Nanobody substitutions at the surface of a class II aldolase

The starting design was a 112-residue nanobody modelled against a class II aldolase. All structures and binding outcomes here were predicted by computation; none was measured.

Target: MLETICETLVDAYKRNWITSRDGNVSIRHHDRDHFYITPSGVRKQTLQPDQFKKIKLLESSWEELEYTDISRSLKPSGEIPLHYGLQKKMGQHSNEVRVVVHLHPTYCIAAMHAGIDLSTISESFPELNRYTRVAPNVLDVEPISQQLADQCHANLQLDDKGFIGYDIVGIKGHGVVAIDVTPWRAYEHIERLEHICKIVLASGKNSK

Starting nanobody: EVQLVESGGGLVQAGGSLRLSCVASGIDIDGNVLAWYRQPPGNERDWVATIYDDESNYADSVKGRFTVSRDNAKNTLYLQMNSLEPEDTATYYCWDRRARIWGQGTLVTVSS

Numbering is sequential along each chain, not an antibody scheme. The nanobody sat on its CDRs and one framework face. Its Y37, W95 and W102 gathered around target F163, while its V33 and Y52 rested on target V181. In CDR3, R97 paired with target D180 and R100 with target D167. Each design was made from, and compared with, the best so far, here called the parent sequence.

1. G31L+A35V+Y52E was predicted to hurt binding severely, and no reliable pose emerged. In the parent, the backbone of CDR1 G31 hydrogen-bonded to target R185, A35 grazed target E96, and CDR2 Y52 lay against target V181 and T182. Replacing that ring with a charge may have been costly, but the substitutions could not be separated.

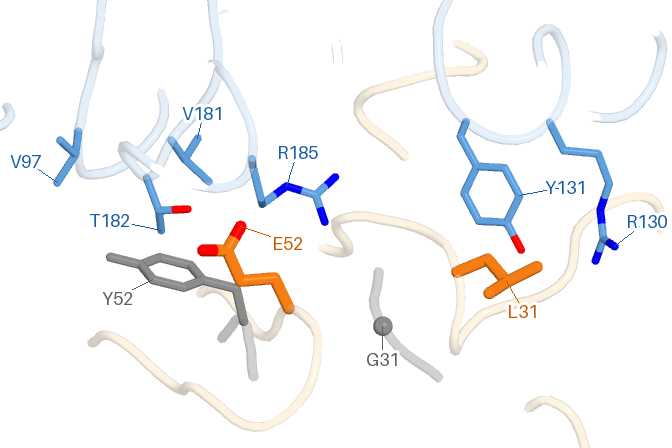
Y52E and G31L near target V181, T182 and R185, with old side chains gray, new ones orange and target residues blue. Each close-up shows one of several predicted models, with close polar atoms joined by dashes; the text follows the consensus of the predictions, so the two can differ.

2. G31Y left predicted binding about level with the parent sequence. The backbone bond to target R185 survived, and the new ring met target Y131. The position evidently had room for bulk, but the substitution was not kept.

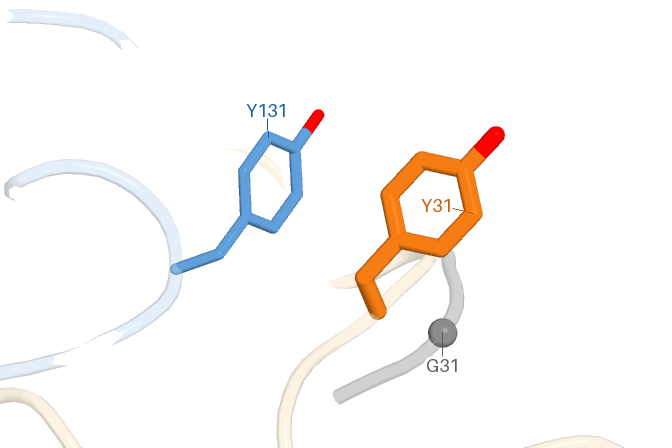
G31Y beside target Y131.

3. After R97F, the nanobody was expected to bind far more loosely, with no dependable pose. The CDR3 arginine had both leaned on target D180 and formed a salt bridge with it. A phenyl ring cannot balance a carboxylate, which probably explains the loss.

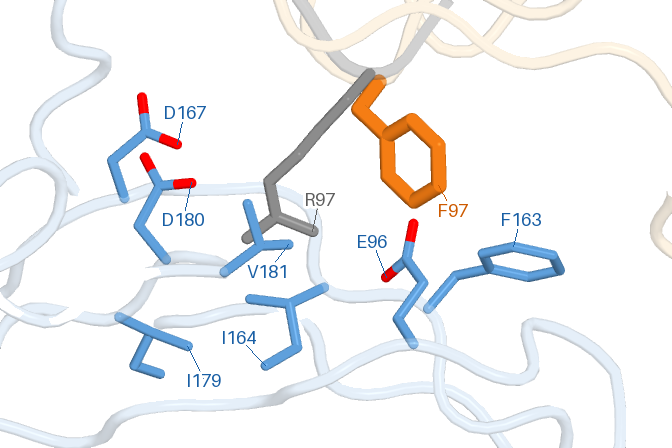
R97F among target E96, D167 and D180.

4. G31E+Y58M+R98W lowered predicted affinity. E31 preserved the backbone bond to target R185, but CDR2 M58 lost the tyrosine's backbone bond to target H30 and scarcely reached that residue. CDR3 W98 still bonded through its backbone to target R133, while its packing moved from target R130 to Y131. No single substitution could be blamed.

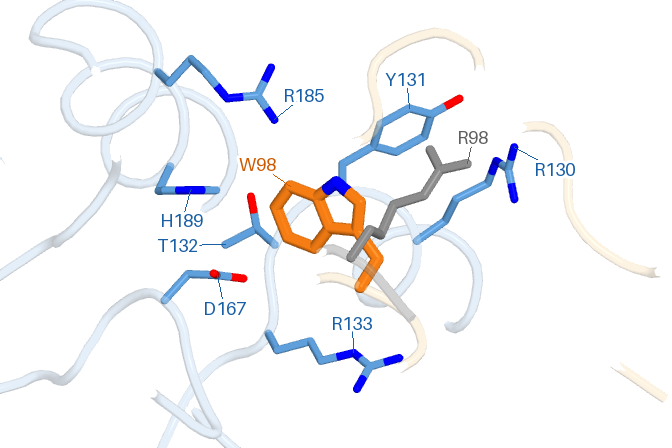
R98W near target R130, Y131 and R133.

5. T50S+W95Y+R100L was strongly unfavorable for predicted binding and gave no credible pose. CDR2 T50 had hydrogen-bonded to target E96, and CDR3 W95 had covered target F163. R100 had bridged to target D167 and bonded to the backbone of target I164. Leucine can do neither, making it a plausible culprit, though an unproven one.

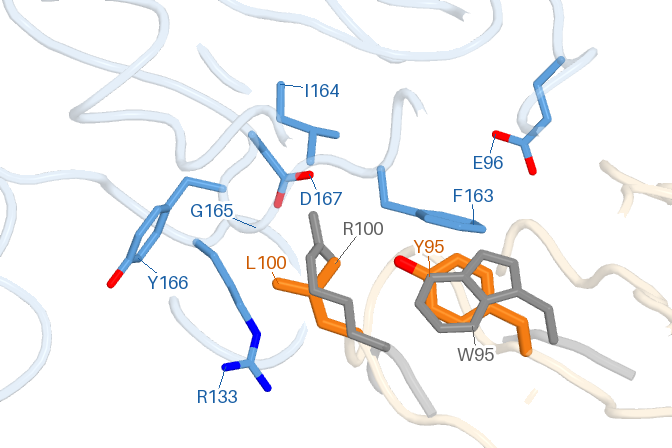
R100L and W95Y near target F163, I164 and D167.

6. Once T50D+Y52L+R97Y was introduced, the modelled interaction weakened and the pose shifted. D50 bonded to target H30 instead of E96, and L52 touched target M1, V97 and T182. Y97 lay against target E96 and V181, without the salt bridge to D180. Nanobody Y37 also left target F163. The new contacts apparently did not repay these losses.

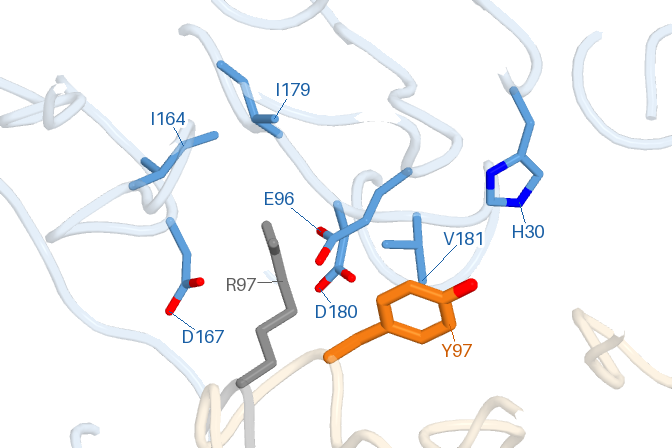
R97Y near target E96, D180 and V181.

7. V33K hurt predicted binding badly, leaving no trustworthy pose. The CDR1 valine had fitted against target V181 and R185. Lysine presumably brought too much length to a snug site, along with a positive charge beside that arginine.

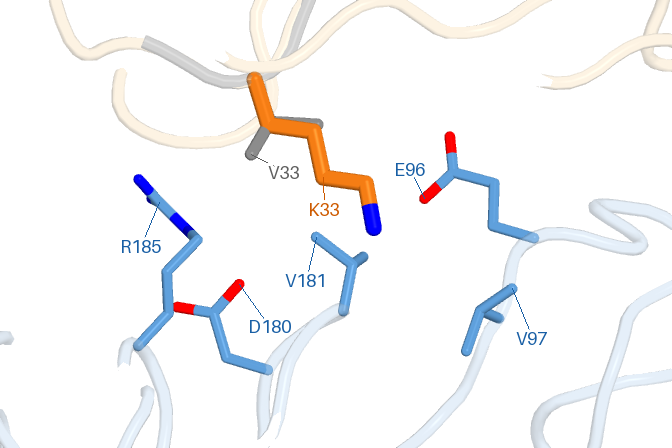
V33K laid onto the earlier design's pose, near target V181 and R185.

8. R100Y was predicted to make a poorer binder than the parent sequence. The tyrosine found target D159 and F163 but gave up the arginine's links to target D167 and I164. Framework Y37 and W102 both lost contact with target F163, suggesting that the ring disturbed the existing aromatic cluster.

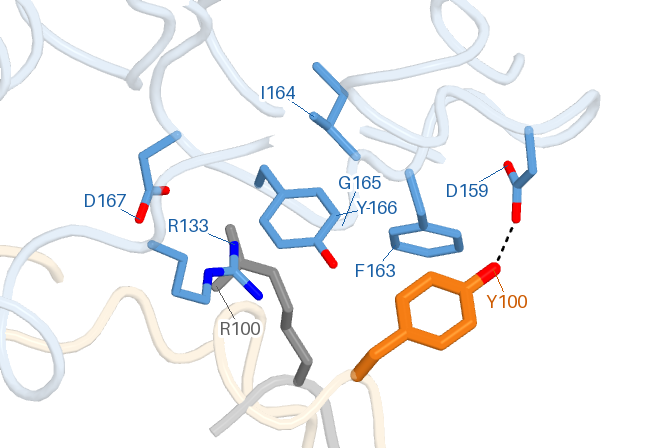
R100Y among target D159, F163 and D167.

9. After N57E+R98Q+A99P, the nanobody was predicted to bind more tightly. CDR2 N57 had only brushed target V97, whereas E57 packed against target H30 and formed a salt bridge with the target's R98. Nanobody Q98 gave up packing on target R130, kept the backbone bond to target R133 and added a hydrogen bond to target R185. P99, like the alanine, hardly touched the target, though it may have stiffened CDR3. Adding an acid and removing a base plausibly suited this arginine-rich surface, but the credit belonged to the set. This became the parent sequence.

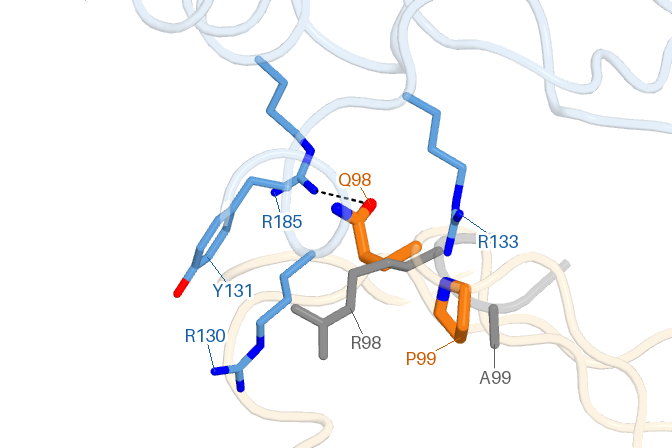
R98Q and A99P near target R130, R133 and R185.

10. Y52R+W95F+Q98E sharply lowered predicted affinity, and no convincing pose remained. It removed the nanobody's tyrosine from target V181 and T182, and changed the glutamine that bonded to target R185. Phenylalanine also lacks the indole NH with which W95 could now bond to target E96. Any of these might have mattered.

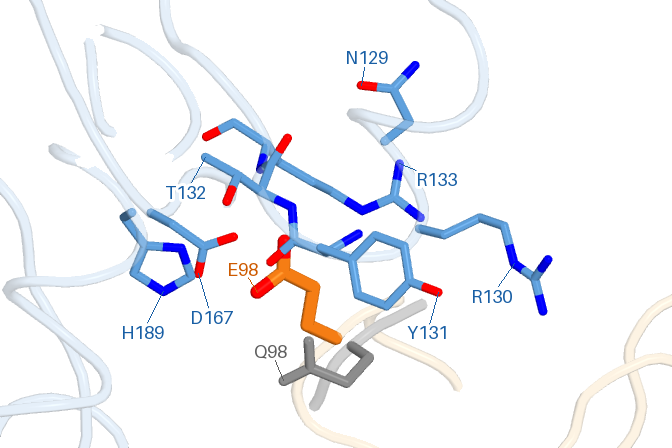
Q98E laid onto the earlier design's pose, near target R130, Y131 and R133.

11. N32D was favorable for predicted binding. The CDR1 asparagine had no steady partner, while the similarly sized aspartate formed a salt bridge with target R130, the likely source of the gain. Elsewhere, nanobody D60 paired with target R32, and R100 lost a bond to the backbone of target Y166. This design was carried forward as the parent sequence.

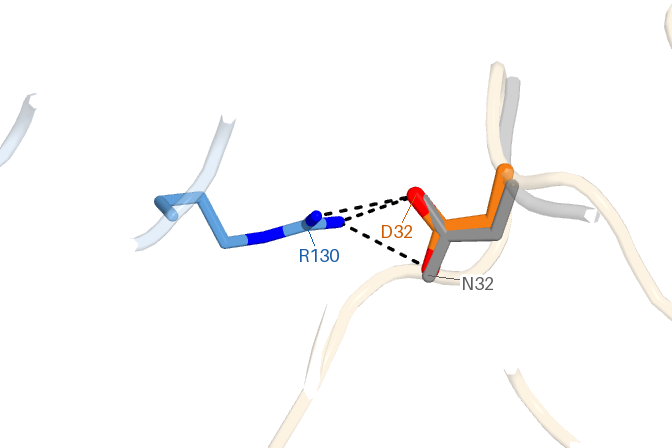
N32D beside target R130.

12. With T50D+D53Q+R97Q, the modelled interaction weakened greatly and had no reliable pose. T50 by now only grazed target N95, but CDR2 D53 paired with target R185, and nanobody R97 bridged target E96, D167 and D180. Neutralizing D53 and R97 removed charge pairing, which probably contributed.

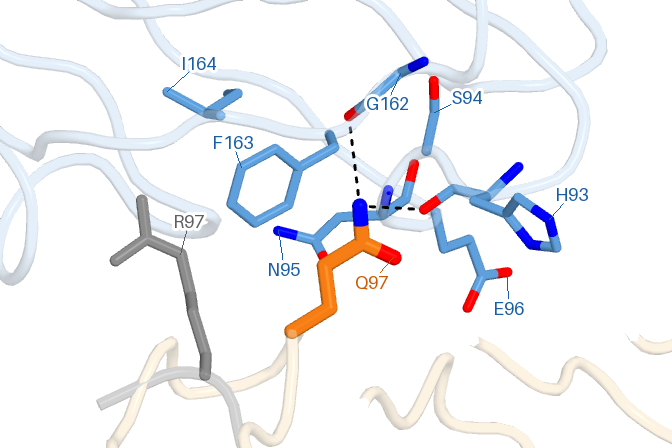
R97Q with target N95, E96 and F163.

13. T50L hurt predicted binding. The leucine reached target V181, but nanobody D46 lost its hydrogen bond to target H93, and W95 lost its bond to target E96. The larger side chain seemed to gain a hydrophobic contact at the expense of the polar ones.

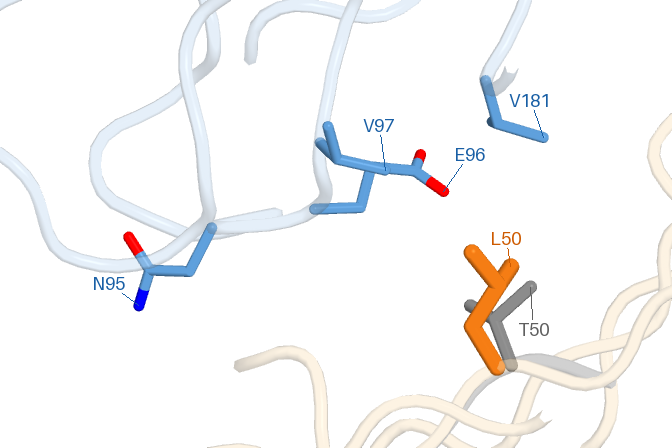
T50L near target N95, E96 and V181.

14. I27E+G31D+R97Y was predicted to leave a much poorer binder, without a dependable pose. CDR1 I27 had packed against target R130, and G31 had bonded to target R185. Acids might seem suited to those arginines, but their effect could not be separated from removing nanobody R97 from its acidic pocket.

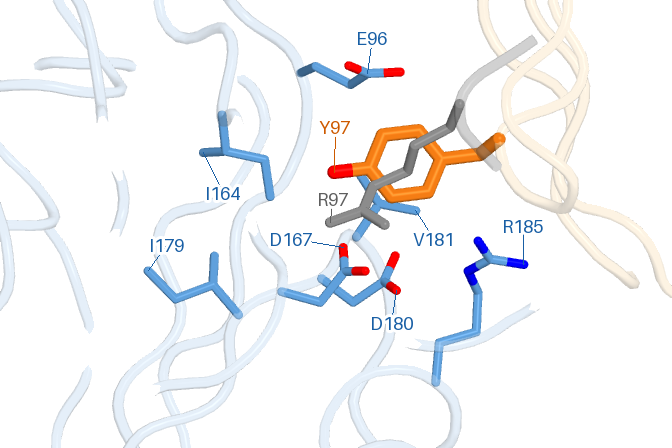
R97Y among target E96, D167 and D180.

15. After R100F, the nanobody was expected to bind far more loosely. The ring settled on target F163, abandoning target D167 and the I164 backbone. Nanobody E57 lost its salt bridge, and Y37 and W95 lost hydrogen bonds. As with tyrosine, relieving the like-charge approach to target R133 apparently counted for less than the arginine's polar anchoring.

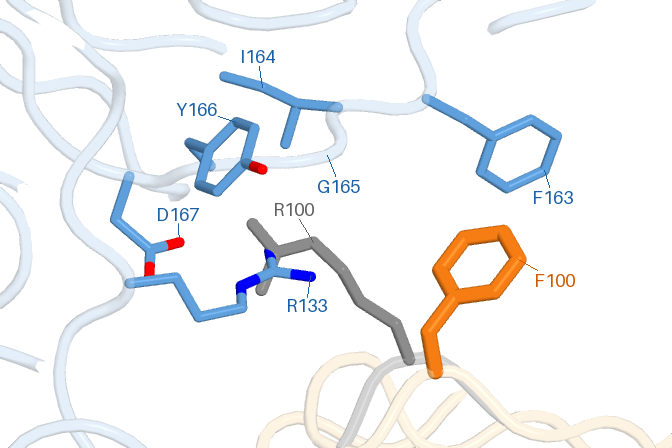
R100F near target R133, F163 and D167.

16. G31Y, made on the current parent sequence, kept predicted affinity near baseline. Again the ring touched target Y131 and the backbone held target R185, with no evident benefit from the extra packing. Glycine was retained.

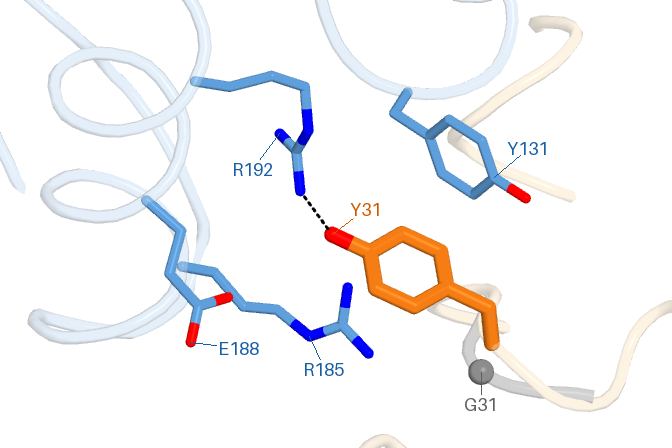
G31Y with target Y131 and R185.

17. V33L was unfavorable for predicted binding. Leucine still touched target V181 but traded target R185 for E96. Framework E44 and D46 lost target H93, and Y37 lost its bond to the backbone of target N95. Together with the lysine result, this suggested that longer side chains fitted poorly here.

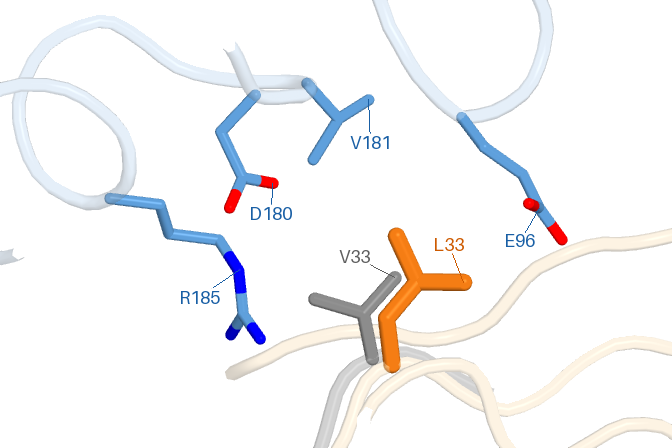
V33L among target E96, V181 and R185.

The best design overall was the eleventh, carrying N32D+N57E+R98Q+A99P. It was predicted to bind far better than the start, although confidence in its interface was only moderate.

Final nanobody: EVQLVESGGGLVQAGGSLRLSCVASGIDIDGDVLAWYRQPPGNERDWVATIYDDESEYADSVKGRFTVSRDNAKNTLYLQMNSLEPEDTATYYCWDRQPRIWGQGTLVTVSS

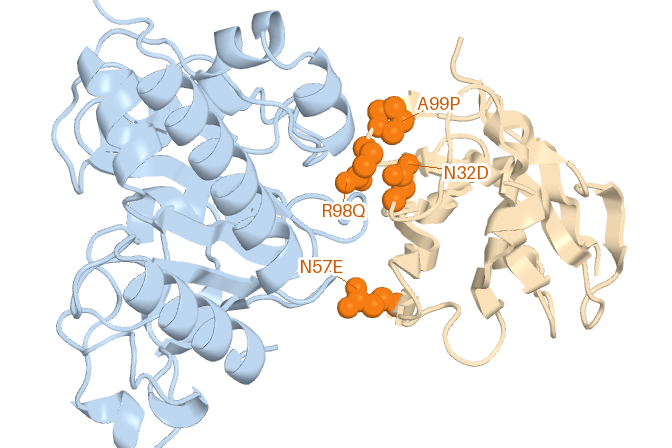
The final complex, with the target pale blue, the nanobody pale orange and side chains that differ from the start as orange spheres.

The predictions favored matching charge patch by patch. At the center, the target's acidic E96, D167 and D180 called for arginines at nanobody positions 97 and 100; every design replacing either fared worse. Around them, the target's arginines favored acids: nanobody D32 for target R130, D53 for R185, E57 for R98 and D60 for R32. Of these, only D32 was tested alone. Neutral Q98 and P99 in CDR3 were favored as a set with E57.

The models also favored a compact valine at nanobody position 33 and threonine over leucine at 50. Nanobody Y52 on target V181, and Y37, W95 and W102 around target F163, supplied the aromatic packing, though none was varied alone. Position 31 met the target through its backbone and accepted tyrosine without gain. The changes to avoid, on these predictions, were aromatic replacements for the central arginines and extra bulk at 33 or 50.